Biochemist: The target is a DUF177 domain-containing protein from unclassified Flavobacteriales.

Target sequence: MYSLKLNKENFNKKIKFEISDEFFETYTFDRFENAKLQISLFLERKGVSSNYLLKFKLEGILIDIACDICGDNLDFKINNETEFIVKESTKINNSDDEIIFIDPKQKVIELNQFFYELIYISIPQRITHETSKSECNIEMLRLIEKYKENKKIDTSSWDKLKELKID

Starting antibody Fv: VH: QVQLVQSGAEVKKPGASVKVSCKASGYISRFYNLHWVRQAPGQRLEWMGWILLYYGETRYSQKFQDRVTITRDTSTTTAYMELSSLRSEDTAVYYCALRNAIYSYSTLDIWGQGTMVTVSS VL: DIVMTQSPDSLAVSLGERATINCKSSQSLLDKNVDLSYLAWYQQKPGQPPNLLIYWASYRYSGVPDRFSGSGSGTDFTLTISSLQAEDVAVYYCHQNYSPPETFGGGTKVEIK

The predicted pose of the binder on its target:
């Protein structure tokens, strides 16, 4: 479980979190089995107000993710970043996409869902060997070509394959 | 204030399945996660799993992994828990409960009224 | 799995007297980064869902009377009702969300003596 104290030791400093296997035991993704991910956090106090700026940066590799064309595994690099405004408030259910409300008596933010969300939005709709700068299984590509020939002039299958290569 | 309203009591035979619904009223930010917890008569509470309501991702207790499915319908703000291959030991009250994943107390603060599921031969 | 052990199983206390409930976890629930233990206390009355009383071992949930307090860290935790009222007759459960599966204690039934 990842958490951050909102105290002066943590303000205006870059804090790195290595995403553990335990995190993936709690927050699962069906697109990959393993990953090596790091999230950097920067917490900025806005003057003397109770407002904070919370910035996240994700870097890493998703491991053994299936290619959407050939089905063979590949490793996929991901990068992304996001930020939120944190405000102190006693109203629990007012948080939204950009503004997070926390109770003034509680000076800790739970980070797990922020990490999950950042990882989630960083995974493209389509992942192929081409988009990861590697090559598809040659045998599978050969089978696709053979099937295309036997179907006799179905260019839509070929056009679909080309679309899967584009990010 | 968010409220959780669950479907009515069910009586099932061993080997059947049951699907319990949990409808949320009021505003639910994307940071709310929904948990299912059951309680057999006279027994402790037992955590079954959870779903990220906004994203649809689920996590199950290993004990229930093979028999439980948690889903949601975003258009109706309703979550579902389906438990298959029912046994008499599955007789319990089934609760849904909410946790705000980013609020600093990180625990279950909003509970549904419970759904009694009776499995009898 | 983290085993949560409560004691006593039941407790009879006179009105206005102190009630003390113990909970022990089989593993530390301490998050060293924030120096907080992931331990909650719930109150459950017959036919009702649990109600949250205490989170992070010692923080009172909004609207919970001051007579309820929690203490402890790591593996040993205590719920105290400083002056028992009639409406406090219930079963009390501790709960950990440090590591899945989340687990609950066996409960402590509190009654009026």

Structural biologist: Every structure and outcome here is computed, with effects judged by comparing predicted interfaces rather than by measurement.

Biochemist: Numbering sequentially along each chain, the first step is heavy-chain p.Ser104Met in CDR-H3, where the serine rests against target Gln106. What happens?

Structural biologist: It comes out behind in the prediction. Methionine reaches target Thr90 and Asp103, but the antibody shifts and heavy-chain Phe31 loses target Ile100. The longer side chain may not fit the original pose, so serine stays.

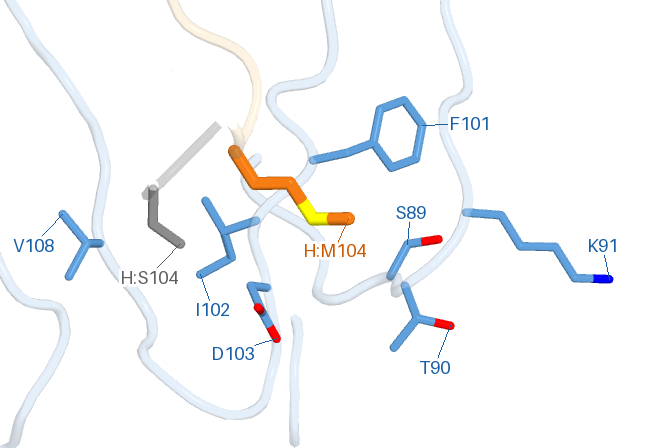
Heavy-chain p.Ser104Met near target Thr90 and Asp103, with the old side chain gray, the new one orange and target residues blue. Dashes in these pictures mark polar contacts in a single prediction; the description keeps to bonds found in a majority of the models.

Biochemist: Next door, heavy-chain Tyr103 packs against target Ile92, Phe101 and Ile102. What about p.Tyr103Thr?

Structural biologist: That is a better predicted binder and becomes the parent, the design later swaps build on. The ring's packing goes, along with a few contacts elsewhere, while the threonine's backbone hydrogen-bonds to target Gln106. Perhaps a smaller residue lets the loop settle more comfortably.

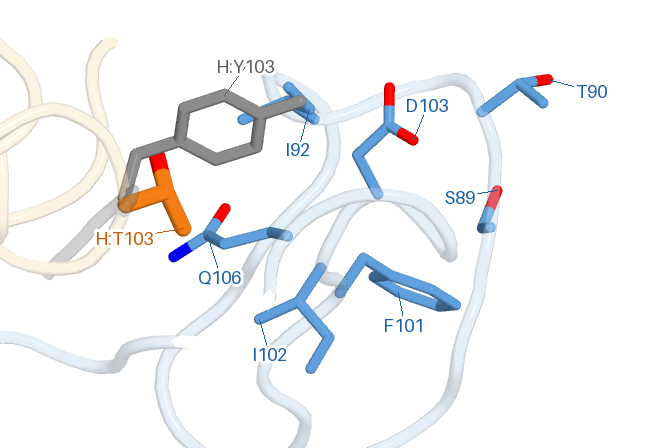
Heavy-chain p.Tyr103Thr with target Ile92, Phe101, Ile102 and Gln106.

Biochemist: And heavy-chain p.Tyr105His, in the same loop? In this parent the tyrosine lies against target Glu110.

Structural biologist: The prediction puts it far behind, so tyrosine stays. Histidine finds no stable contact, and heavy-chain Glu57 loses a hydrogen bond to the backbone of target Thr28. The larger ring may also support the loop's shape, since these losses seem small for such a drop.

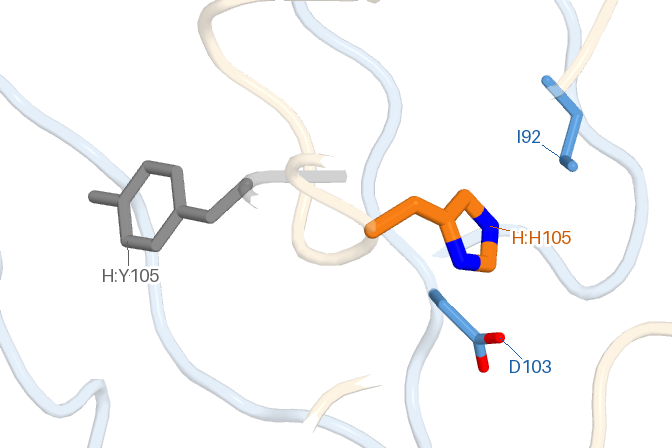
Heavy-chain p.Tyr105His near target Ile92 and Asp103, with the old binder laid onto the new pose.

Biochemist: In CDR-L1, light-chain Asp31 hydrogen-bonds to target Ser3. How does p.Asp31Tyr fare?

Structural biologist: It comes out level in the prediction and isn't kept. Tyrosine leans on target Met1 and hydrogen-bonds to its backbone, apparently trading one attachment for another of similar worth.

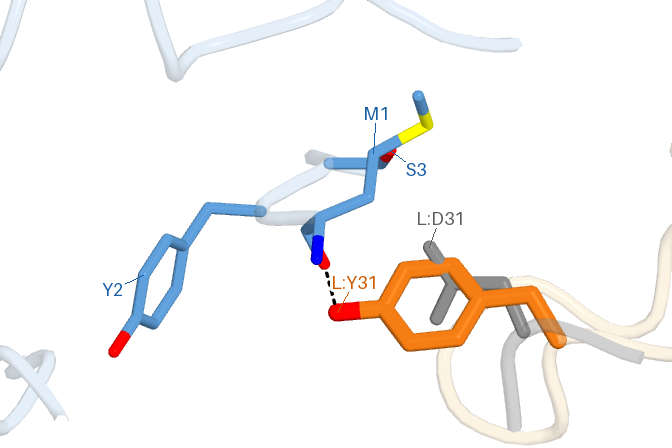
Light-chain p.Asp31Tyr beside target Met1, Tyr2 and Ser3.

Biochemist: Heavy-chain Arg30, in CDR-H1, forms salt bridges with target Asp97 and Glu117, and its backbone hydrogen-bonds to target Gln113. What does p.Arg30Gly do?

Structural biologist: It gives a far poorer predicted binder, which cannot be placed reliably on the target. Glycine removes the charge pairing with both acids and may loosen the loop too. Arginine stays.

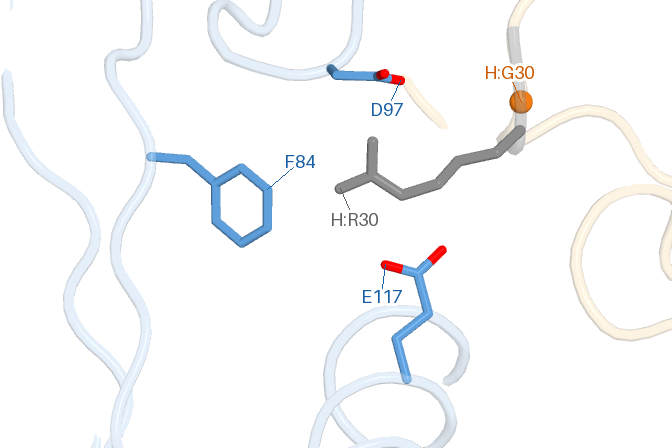
Heavy-chain p.Arg30Gly near target Asp97 and Glu117, with the variant laid onto the earlier design's pose.

Biochemist: Its neighbor, heavy-chain Phe31, sits against target Ile100, Gln113 and Phe114. What about p.Phe31Met?

Structural biologist: Predicted binding is about the same, and the parent stands. Methionine touches target Phe84 and Phe114, while nearby loop residues pick up contacts. This largely hydrophobic patch seems to accept a flexible nonpolar chain as readily as a ring.

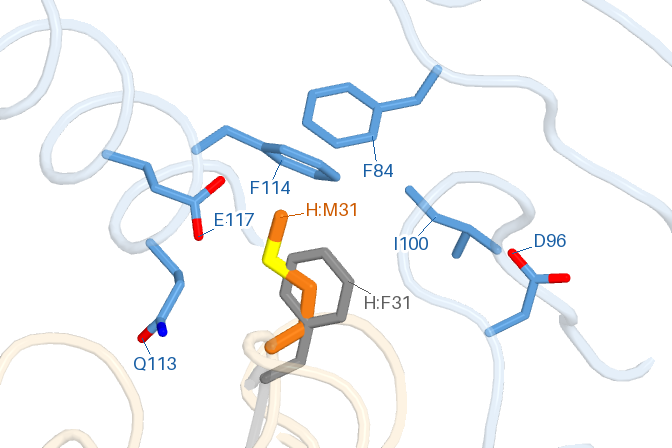
Heavy-chain p.Phe31Met among target Phe84, Ile100, Gln113 and Phe114.

Biochemist: In CDR-H2, heavy-chain Glu57 hydrogen-bonds to both the side chain and backbone of target Thr28. How does p.Glu57Phe compare?

Structural biologist: It comes out ahead in the prediction and becomes the parent. Phenylalanine packs against target Tyr27, Thr28 and Tyr116, although heavy-chain Leu52 loses target Tyr27 and heavy-chain Phe31 loses target Gln113. A ring probably suits this aromatic surface better than a carboxylate, which is costly to strip of water.

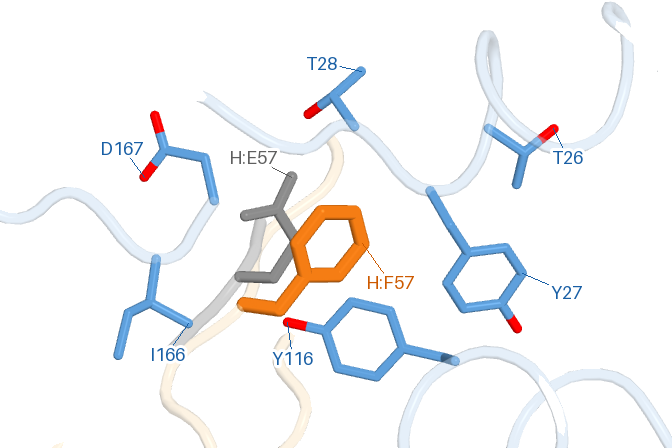
Heavy-chain p.Glu57Phe beside target Tyr27, Thr28 and Tyr116.

Biochemist: Back in CDR-L1, light-chain Tyr38 touches target Met1. What follows from p.Tyr38Phe?

Structural biologist: The prediction hardly moves, so tyrosine stays. Phenylalanine only grazes target Ser3 and Glu110, and other contacts come and go. The hydroxyl appears dispensable.

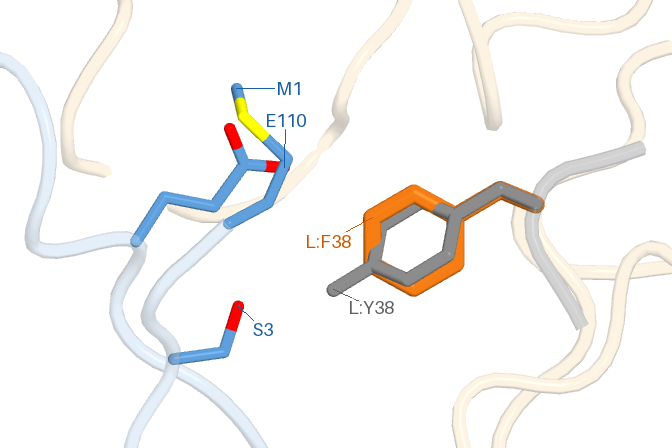
Light-chain p.Tyr38Phe near target Met1, Ser3 and Glu110.

Biochemist: In this parent, heavy-chain Arg30 has its salt bridge to target Glu117 and its backbone bond to target Gln113. What about p.Arg30Gln?

Structural biologist: That is a poorer predicted binder, and it is dropped. Glutamine touches target Asp97 and hydrogen-bonds through its backbone to that residue and target Gln113, but the salt bridge is gone. Together with the glycine result, this suggests that the positive charge matters and a neutral polar chain only partly substitutes.

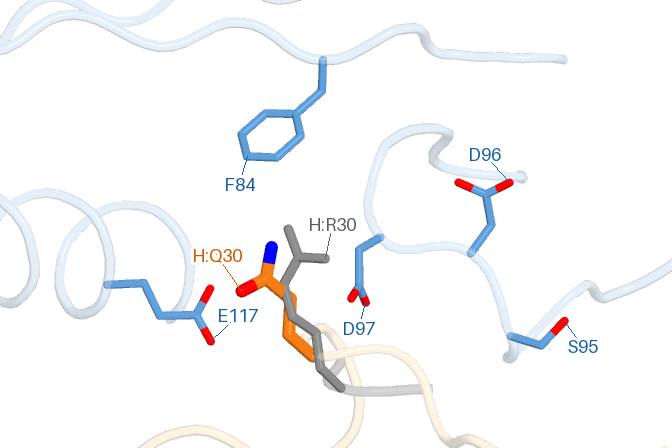
Heavy-chain p.Arg30Gln near target Asp97 and Glu117.

Biochemist: The next step is light-chain p.Tyr38Pro, again replacing the tyrosine that touches target Met1. What is the result?

Structural biologist: It draws level in the prediction, leaving the parent unchanged. Proline has no lasting contact with the target, while light-chain Val34 gains a backbone hydrogen bond to target Lys5. With both phenylalanine and proline tolerated, position 38 probably contributes little.

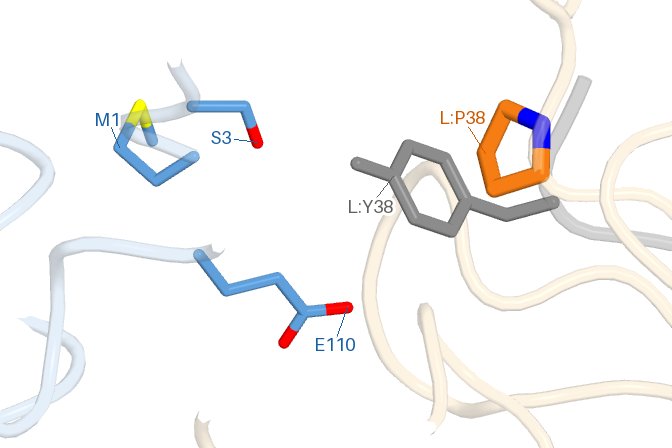
Light-chain p.Tyr38Pro near target Met1, Ser3 and Glu110.

Biochemist: Heavy-chain Leu52, in CDR-H2, now contacts only target Tyr116. What does p.Leu52Met do?

Structural biologist: The prediction puts it ahead, and it is carried forward. Methionine keeps target Tyr116 and adds target Tyr27 and Gln113, while heavy-chain Asn33 gains a hydrogen bond to that glutamine. The longer, unbranched chain likely fills the space beside the two tyrosines more fully.

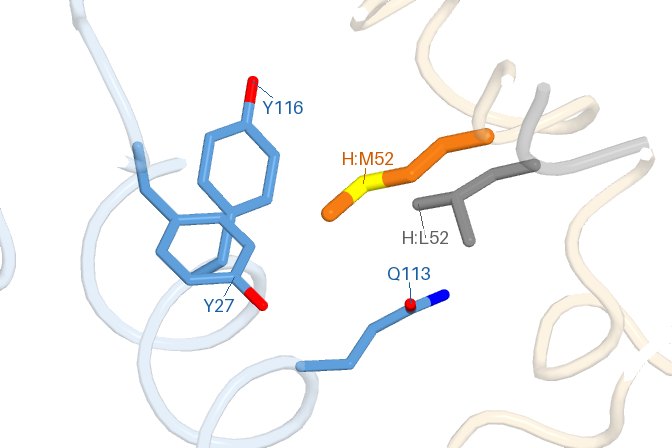
Heavy-chain p.Leu52Met among target Tyr27, Gln113 and Tyr116.

Biochemist: Light-chain Val34, in CDR-L1, nestles against target Ser3, Lys5 and Val108. How about p.Val34Asp?

Structural biologist: It falls far behind in the prediction, so valine stays. Aspartate hydrogen-bonds to target Ser3, but the packing disappears, the pose moves and CDR-H1 loses contacts. Despite the nearby lysine, this spot on the target's strands seems to need a nonpolar side chain.

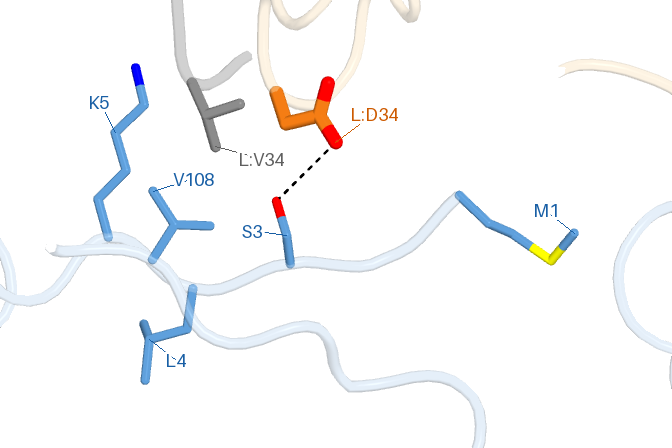
Light-chain p.Val34Asp beside target Ser3, Lys5 and Val108.

Biochemist: In CDR-H1, heavy-chain Tyr27 lies along target Asn94 and Ser95. What comes of p.Tyr27Trp?

Structural biologist: It is neither a better nor a poorer predicted binder, and isn't kept. Tryptophan extends to target Asp96 and adds a backbone hydrogen bond to target Asn94. Extra contact with this polar, possibly mobile loop seems to be worth little.

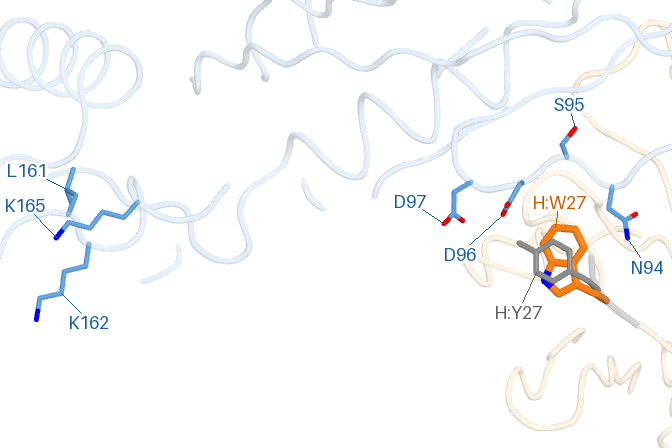
Heavy-chain p.Tyr27Trp along target Asn94, Ser95 and Asp96.

Biochemist: Heavy-chain Tyr54, in CDR-H2, has no consistent contact with the target. What about p.Tyr54Asn?

Structural biologist: Predicted binding is essentially unchanged, so the parent stands. Asparagine just brushes target Glu117, which suggests a position at the edge of the interface.

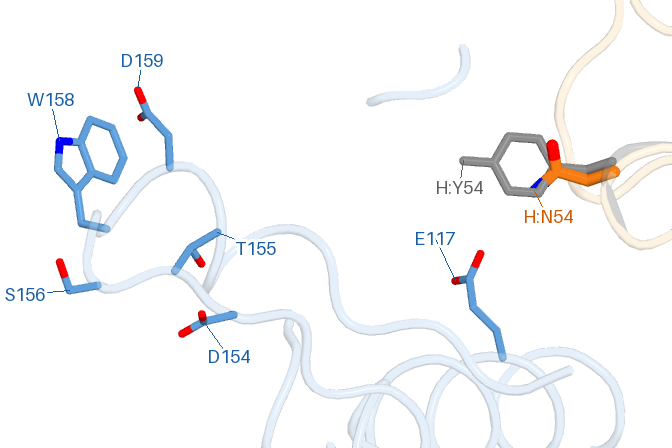
Heavy-chain p.Tyr54Asn near target Glu117.

Biochemist: Light-chain Tyr59, in CDR-L2, only skims target Lys105 and Lys107. And p.Tyr59Ser?

Structural biologist: It ties with the parent in the prediction and is left out. Serine hydrogen-bonds to target Gln106, but an exposed bond competes with water and probably adds little.

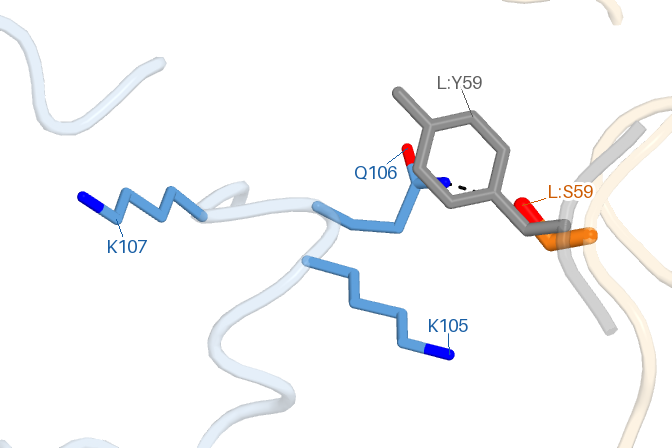
Light-chain p.Tyr59Ser beside target Lys105, Gln106 and Lys107.

Biochemist: Which design is best overall?

Structural biologist: The one carrying heavy-chain p.Leu52Met + p.Glu57Phe + p.Tyr103Thr, with the light chain unchanged. It is a far better predicted binder than the start, and its interface is modelled with confidence.

Final sequence: VH: QVQLVQSGAEVKKPGASVKVSCKASGYISRFYNLHWVRQAPGQRLEWMGWIMLYYGFTRYSQKFQDRVTITRDTSTTTAYMELSSLRSEDTAVYYCALRNAITSYSTLDIWGQGTMVTVSS VL: DIVMTQSPDSLAVSLGERATINCKSSQSLLDKNVDLSYLAWYQQKPGQPPNLLIYWASYRYSGVPDRFSGSGSGTDFTLTISSLQAEDVAVYYCHQNYSPPETFGGGTKVEIK

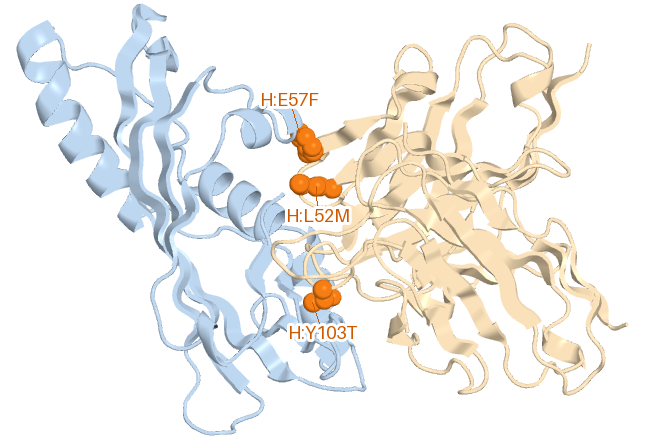
The final complex, with the target pale blue, the binder pale orange and side chains that differ from the start as orange spheres.

Biochemist: So what does this target want from a binder?

Structural biologist: The predictions favor a positive charge at heavy-chain 30, facing target Asp97 and Glu117, and a nonpolar residue at heavy-chain 31, where phenylalanine or methionine covers target Phe114. Around target Tyr27 and Tyr116, they favor methionine at heavy-chain 52 and an aromatic ring at 57. In CDR-H3 they prefer the smaller residues tested at 103 and 104, threonine and serine, and tyrosine at 105, though the final model shows no steady contact for that ring. Light-chain 34 does best with a compact hydrophobic side chain against target Val108.

They disfavor removing the charge at heavy-chain 30, putting methionine at 104 or histidine at 105, and placing an acid at light-chain 34. Heavy-chain 27 and 54 and light-chain 31, 38 and 59 tolerate the swaps tried, but added contacts at these margins bring no clear predicted gain.